The target is 50S ribosomal protein L29 from an unclassified Rickettsia.

Target sequence: MTDLKSLKKEVVHKTIEELNKNLIFFKKELFNLRFQQTLGELKNTSRFSFVKKSIARINTELTKRSESEEY

Starting nanobody (VHH), numbered sequentially along the chain: QVQLQESGGGLVQPGGSLRLSCAASGSIFSNNLMGWYRQTPGNQRELVATILSGGSAYYADSLKGRFTISRENAENTVYLQMNSLKPEDTAIYYCKYVDMDSIDDDYDYWGQGTQVTVSS

A model of the two together, with the target as the first chain:
């Protein structure tokens, strides 16, 4: 299980391209975990929570950069 | 907010058929799952079938292919065709709507249920 503190530190150092690739990856995992949850088959609830929080952190960082983007 | 309106339940004889409908309205999400669950007396709510907005369907193993789920995305409506009904299919059938992209607590919505009774 990847540590949320490590993710928080890594996100600020990644490029926009890397963040978008990570976002795509986590959204695919979110879909699979949500599907398992809907079927009553979700076993790894800590991973589900980590994926949701990782998406939120990446989106927050992308928003911060879009507001500070210059010419 | 998503609101669900179920219809199509009722009393039917063994071997009969019913078609349930559930229409979703309100803040519709593009990546969604709609489905049917049922609750029999004295038991917990169980999955019957689900269908993704892309059309992929999933069925509980116990239903032996007697039920067919379908959807009409233009009307945000899901259908459950129930054939060869048996007394053990008697239950309250609930419609469910899921925002597959949500990362917060408000990701699913339930209908109020429609009674299906299979009895001679």
């Amino acid at each position: 299980m990847t540590d949320l503190k490590s993710l928080k530190k890594e996100v600020v150092h990644k490029t926009i391209e890397e963040l978008n690739k990570n976002l795509i990856f986590f959204k695919k995992e979110l879909f699979n975990l949500r599907f398992q949850q809907t079927l009553g088959e979700l076993k790894n609830t800590s991973r589900f929570s980590f994926v949701k929080k990782s998406i939120a952190r990446i989106n927050t960082e992308l928003t911060k950069r879009s507001e500070s983007e210059e010419y | 907010q998503v609101q669900l309106q179920e219809s199509g339940g009722g009393l039917v004889q063994p071997g009969g058929s019913l078609r349930l409908s559930c229409a979703a309205s309100g803040s519709i999400f593009s990546n969604n799952l709609m489905g049917w669950y049922r609750q029999t007396p004295g038991n917990q709510r169980e999955l019957v079938a689900t269908i993704l907005s892309g059309g992929s369907a999933y069925y509980a193993d116990s239903l032996k292919g007697r039920f067919t789920i379908s959807r009409e995305n233009a009307e945000n409506t899901v259908y459950l065709q129930m054939n060869s009904l048996k007394p053990e299919d008697t239950a309250i059938y609930y419609c469910k709507y899921v925002d597959m992209d949500s990362i917060d607590d408000d990701y699913d919505y339930w209908g109020q249920g429609t009674q299906v009774t299979v009895s001679s």

Every structure and binding outcome described here is computed rather than measured.

The first design applies L52M + V98D to the starting nanobody, and predicted binding is greatly reduced. Originally, L52 in CDR2 rests against target F31 and F35, while V98 in CDR3 lies against target R34. The variant has no reliable pose. Aspartate might seem a natural partner for arginine, but it could be costly where a nonpolar contact is needed, and methionine could equally be responsible.

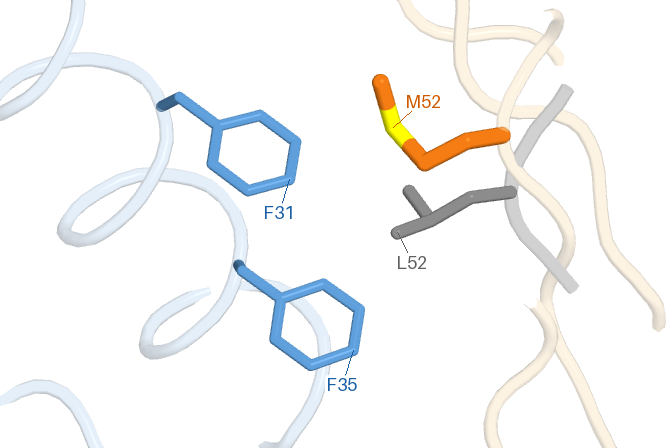
L52M beside target F31 and F35, with the old side chain in gray, the new one in orange and target residues in blue. In every panel, a dashed line is a polar contact in that particular model; a bond that most other predictions lack is treated as absent in the text.

With L33I + Y107F, also made on the starting sequence, the modelled interface deteriorates sharply. L33 in CDR1 normally meets target F35 and T38, and Y107 in CDR3 contacts target R34 and Q37, hydrogen bonding to the latter. Isoleucine moves a branch point and phenylalanine lacks the hydroxyl. Although both changes look conservative, together they leave the binder's placement uncertain.

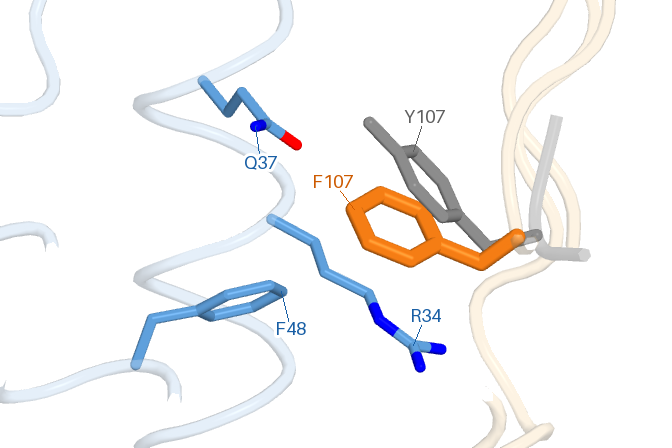
Binder substitution Y107F with target R34, Q37 and F48.

S102Y + I103A in CDR3 greatly reduces predicted binding relative to the start. S102 makes a backbone hydrogen bond to target R34, and I103 sits against target K52, I55 and A56. Alanine plausibly gives up much of that packing while tyrosine adds bulk next door, but no dependable pose emerges to show which matters.

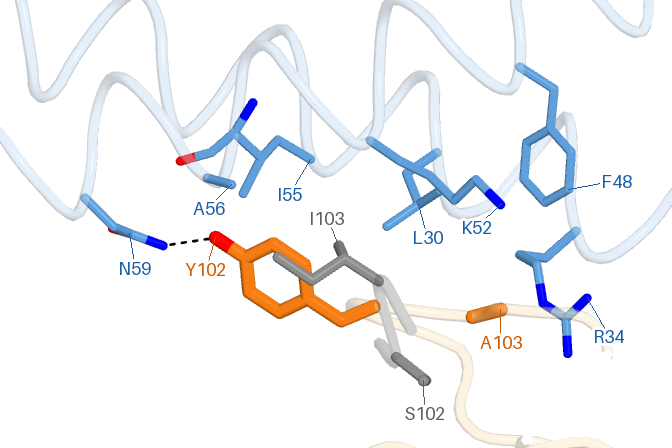
Binder substitutions S102Y + I103A among target residues including R34, K52, I55 and A56.

D101Y + D108G, both in CDR3, improves predicted binding and becomes the running best. D101 only grazes target L30, whereas Y101 lies against target K27 and F31. An aromatic ring suits both a phenylalanine and the hydrocarbon stem of a lysine. Binder position 108 has no consistent contact before or after, so tyrosine is the likelier contributor, though this pair does not isolate it.

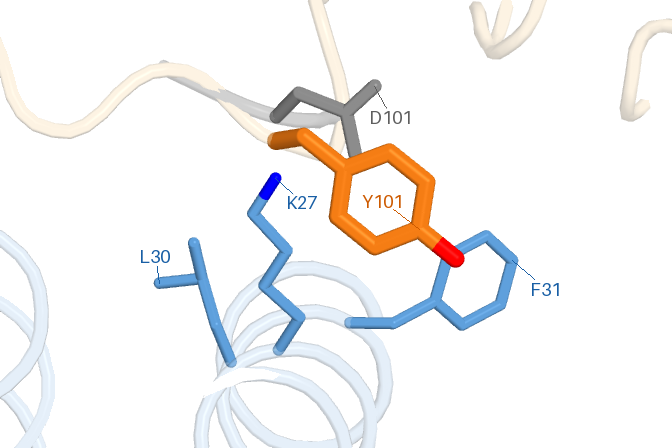
Binder substitution D101Y with target K27, L30 and F31.

Adding L33I + L52I + V98E + D99N makes the modelled interface deteriorate severely. In the running best, the two leucines cover target F31, F35 and T38 between them, V98 touches target R34, and D99 forms a backbone hydrogen bond to that arginine. The variant cannot be placed reliably. Reshaped hydrophobic contacts and a charge at binder position 98 are both plausible causes.

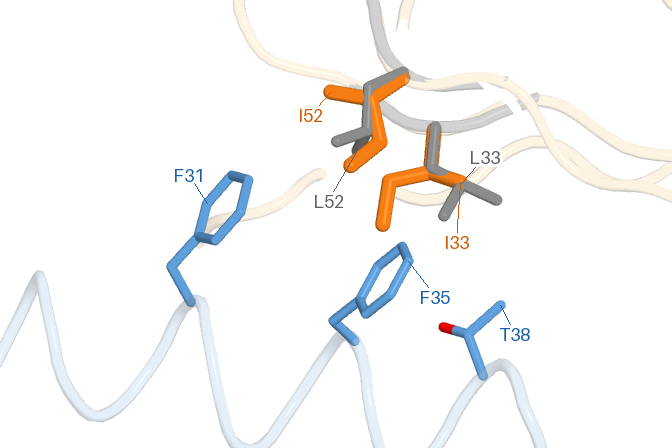
L33I + L52I laid onto the earlier design's pose, near target F31, F35 and T38.

Predicted binding is also greatly reduced by A57T + V98A + Y101D + Y107F. A57 in CDR2 has no regular target partner, but the other substitutions trim the valine against target R34, remove the ring against target K27 and F31, and delete a hydroxyl near target Q37. These losses may add up, and the model finds no convincing arrangement.

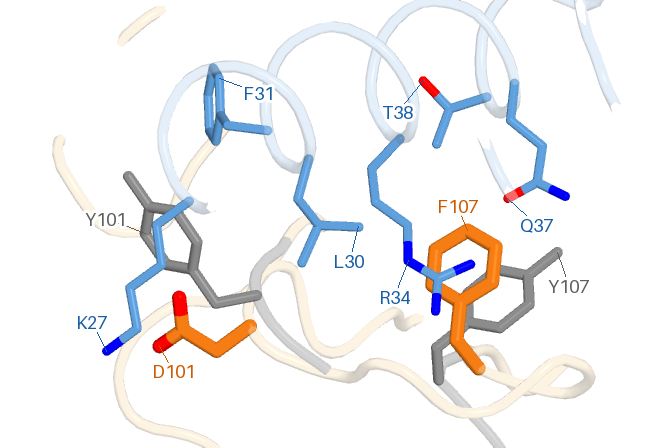
Binder substitutions Y101D + Y107F with target residues including K27, F31, R34 and Q37.

Y58D alone, in CDR2, causes a large deterioration of the modelled interface. In the running best, Y58 leans on target L39 and hydrogen bonds to target E41. Aspartate offers little surface to a leucine and would bring negative charge toward a glutamate. The loss belongs to this substitution, although its mechanism remains an inference because the variant's pose is uncertain.

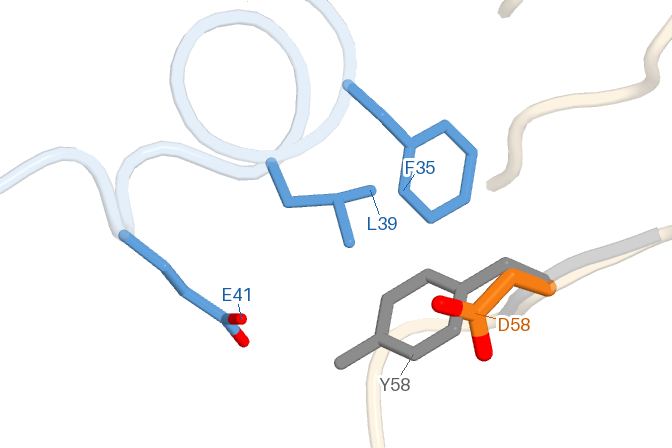
Y58D laid onto the earlier design's pose, near target F35, L39 and E41.

The design carrying T50D + L52F + Y58K + Y101D has greatly reduced predicted binding. T50 in CDR2 lightly brushes target T38 and L39, so aspartate there would put charge beside a largely nonpolar patch. The other changes enlarge the side chain facing target F31 and F35 and swap contacting tyrosines for charged residues. With no trustworthy pose, none can be singled out.

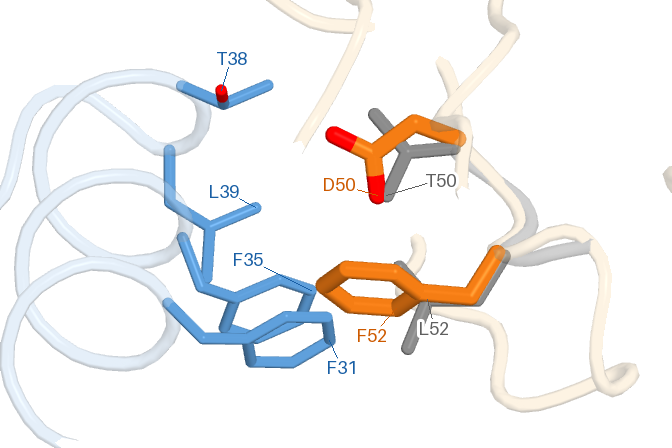
T50D + L52F laid onto the earlier design's pose, near target F31, F35, T38 and L39.

Under Y58G + Y101H, the modelled interface deteriorates markedly. Glycine removes the side chain that reaches target L39 and E41, and histidine offers target K27 and F31 a smaller, more polar ring. The binder no longer settles into a clear position. Because the glycine alone might account for that, histidine's own effect stays unknown.

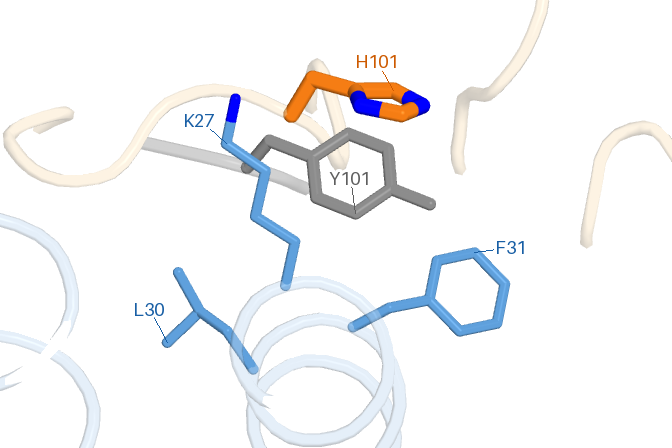
Binder substitution Y101H with target K27, L30 and F31.

D99R in CDR3 improves predicted binding and is carried forward. The backbone hydrogen bond from D99 to target R34 gives way to a glancing contact from R99. Elsewhere, binder Y101 gains packing against target L30, while binder Y107 loses its hydrogen bond to target Q37. These contacts do not clearly explain the gain, which may come from a shift in the loop's conformation.

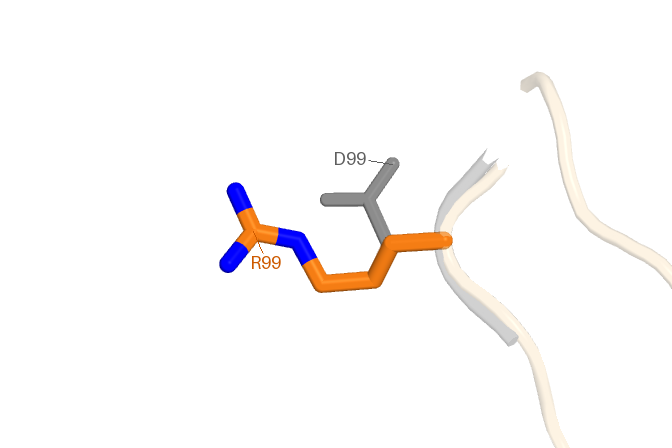
Binder substitution D99R, with no target residue close enough to be drawn.

On this new running best, V98L + Y107L reduces predicted binding drastically. Both original side chains lie against target R34, and Y107 also reaches target Q37. The replacements are hydrophobic, yet no credible pose results. This suggests that shape matters around the arginine, where either a longer residue at binder position 98 or a branched one at 107 may fit poorly.

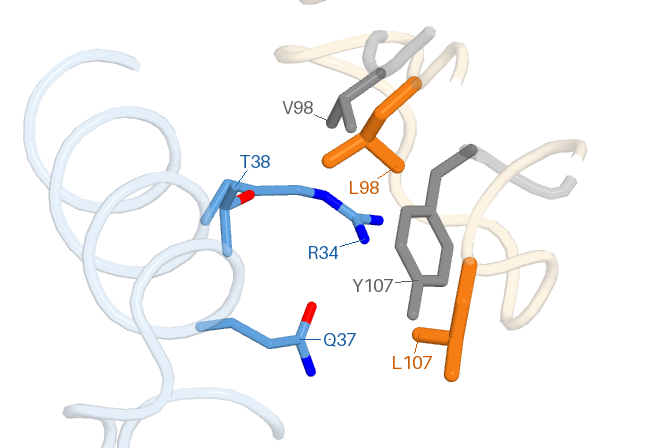
Binder substitutions V98L + Y107L with target R34, Q37 and T38.

With F29A + N32D + Y107A + G108D, the modelled interface improves, and all four substitutions enter the running best. CDR1 positions 29 and 32 have no lasting target contact in either form. A107 gives up the tyrosine's packing and only skims target R34, while the restored D108 just reaches target Q37. Meanwhile, binder V98 gains contact with target T38, binder R99 and M100 gain backbone hydrogen bonds to target R34, and binder Y101 loses its packing against target L30. Removing the large ring may let CDR3 settle around the arginine, but no single substitution can take the credit.

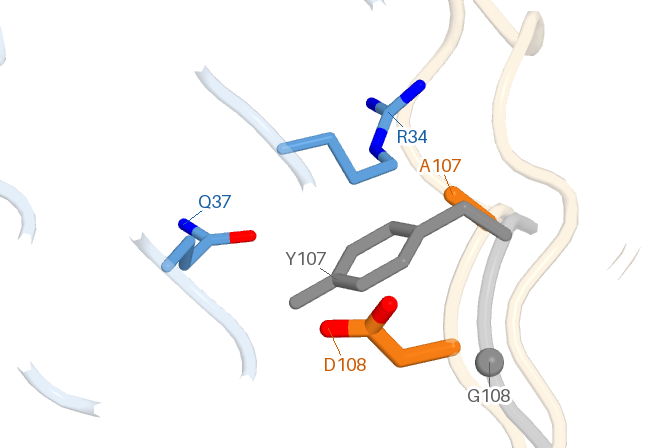
Binder substitutions Y107A + G108D with target R34 and Q37.

S102W reduces predicted binding, so serine stays. The backbone hydrogen bond to target R34 is present with either residue, and the indole picks up no additional packing. The contacts leave the loss unexplained, though a bulky hydrophobic group without a partner may be a burden on the loop.

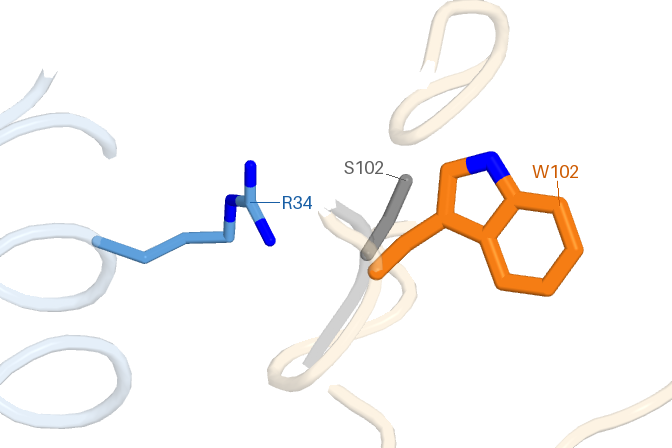
Binder substitution S102W beside target R34.

S102E leaves predicted binding essentially unchanged and is not kept. Glutamate preserves the same backbone hydrogen bond to target R34 without forming a salt bridge to it. This position appears to work through the main chain, and simply placing an opposite charge near the arginine brings no evident benefit.

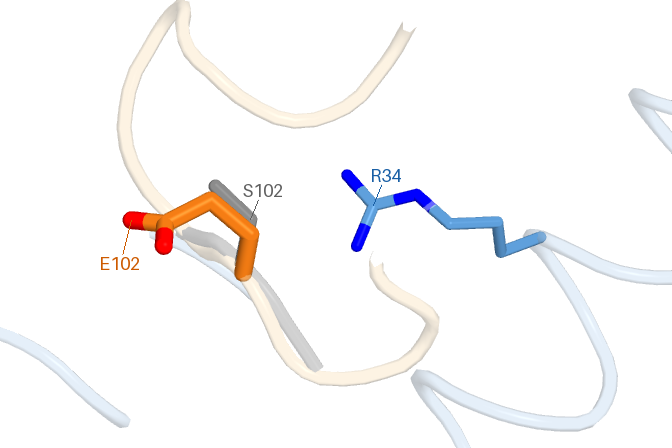
Binder substitution S102E beside target R34.

The reversion Y101D, now made alone, causes the modelled interface to deteriorate sharply. Packing against target K27 and F31 dwindles to faint contact with target L30 and F31. The effect spreads along CDR3: V98 loses its packing against target R34 and T38, and R99 loses its backbone hydrogen bond to target R34. This isolates the tyrosine's value and suggests that it also steadies its neighbours.

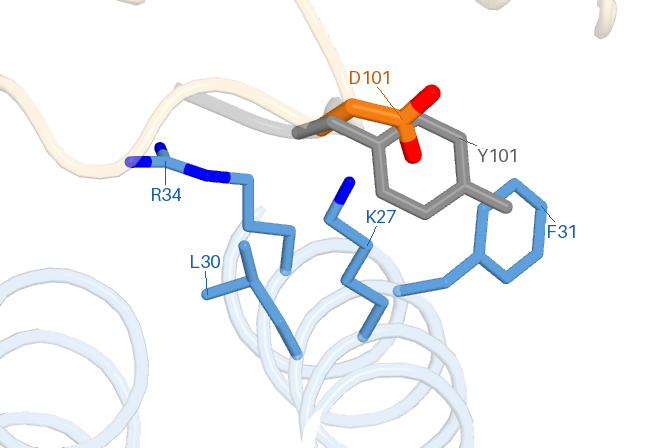
Binder substitution Y101D with target K27, L30, F31 and R34.

For Y101W, predicted binding is reduced, though less than for aspartate. Tryptophan still lies against target K27 and F31, so the contact partners alone do not account for the difference from tyrosine. An aromatic ring seems useful here, with tyrosine's size or hydroxyl perhaps giving the closer fit.

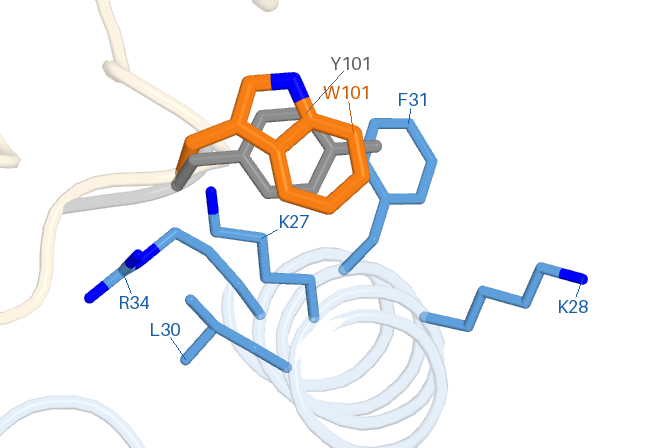
Binder substitution Y101W with target K27, K28, L30, F31 and R34.

R99D + Y101D restores two starting residues and reduces predicted binding. D99 and D101 make only marginal contact with target R34 and L30, respectively. Binder V98 loses its packing, and binder M100 its backbone hydrogen bond to target R34. However, binder D104 gains a backbone hydrogen bond to that arginine, and binder D105 forms a salt bridge with target K52. This rearrangement may be why the loss is milder than with Y101D alone.

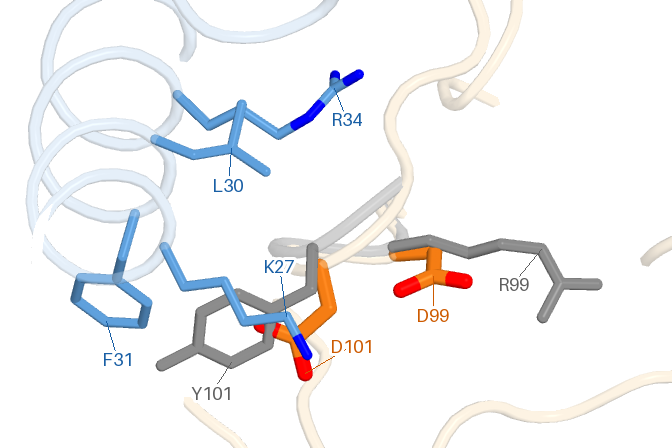
Binder substitutions R99D + Y101D with target K27, L30, F31 and R34.

After M100Y in CDR3, the modelled interface deteriorates severely. M100 nestles among target F31, R34 and F35 and makes a backbone hydrogen bond to the arginine, whereas the tyrosine variant has no well-defined placement. A flexible methionine can probably follow the contours of this site in a way that a broad, rigid ring cannot.

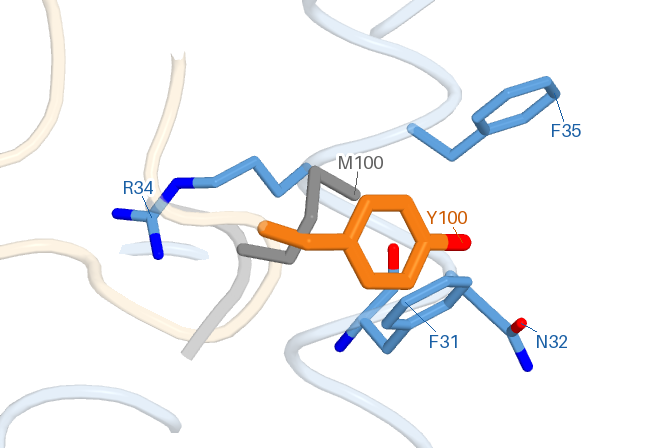
M100Y laid onto the earlier design's pose, near target F31, N32, R34 and F35.

With D108Q, predicted binding is about the same, and the running best keeps aspartate. Glutamine turns a slight contact with target Q37 into a hydrogen bond. Such a bond may do little more than replace those that both side chains would otherwise make with water.

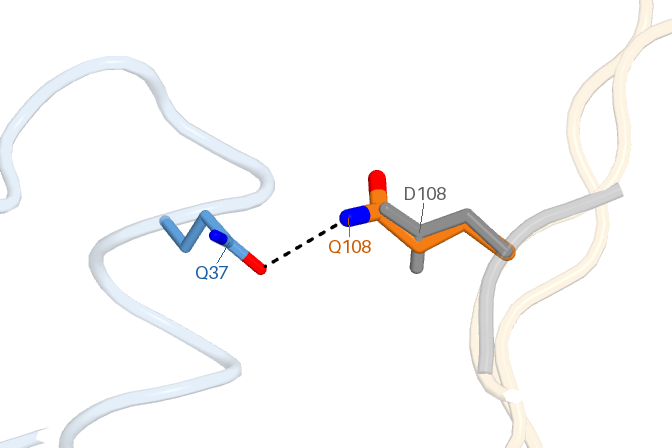
Binder substitution D108Q beside target Q37.

The best design overall carries F29A + N32D + D99R + D101Y + Y107A, with position 108 back at its original aspartate. Its predicted binding is greatly improved over the start, and its interface is modelled with confidence.

Final nanobody sequence: QVQLQESGGGLVQPGGSLRLSCAASGSIASNDLMGWYRQTPGNQRELVATILSGGSAYYADSLKGRFTISRENAENTVYLQMNSLKPEDTAIYYCKYVRMYSIDDDADYWGQGTQVTVSS

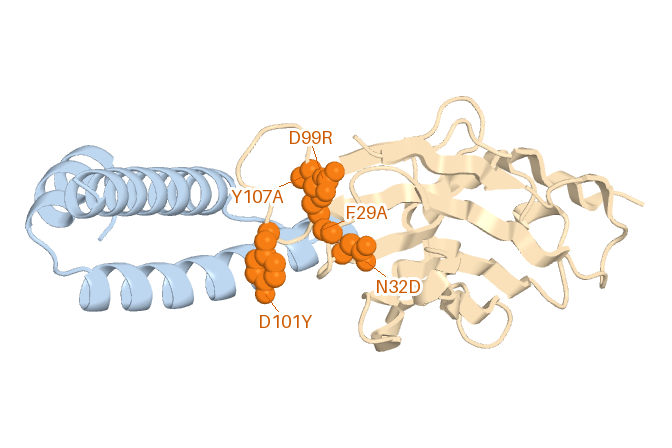
The whole final complex, with the target in pale blue, the binder in pale orange and side chains that differ from the start as orange spheres.

The predictions favor a binder that covers the target's helical patch of F31, F35, T38 and L39 with closely fitted, largely nonpolar side chains. Binder L33, L52 and M100 gather around target F35, with the latter two also reaching F31. Binder Y58 and framework L47 cover target L39, and framework Y37 hydrogen bonds to the backbone of target T38. Binder Y101 extends the interface to target K27, while binder I103 supplies an aliphatic contact with target K52, I55 and A56. Single substitutions support tyrosine at 58 and 101 and methionine at 100. The case for keeping binder L33, L52, V98 and I103 rests on their contacts and on combined changes.

Around target R34, the predictions favor packing from binder V98 and M100, together with backbone hydrogen bonds from positions 99, 100 and 102. Arginine does better than aspartate at 99 when Y101 is present, serine or glutamate serves at 102, and 107 can be as small as alanine in the final context. They argue against aspartate at 58 or 101, tyrosine at 100 and tryptophan at 101 or 102, and they suggest caution with even conservative swaps among the residues that pack against the target.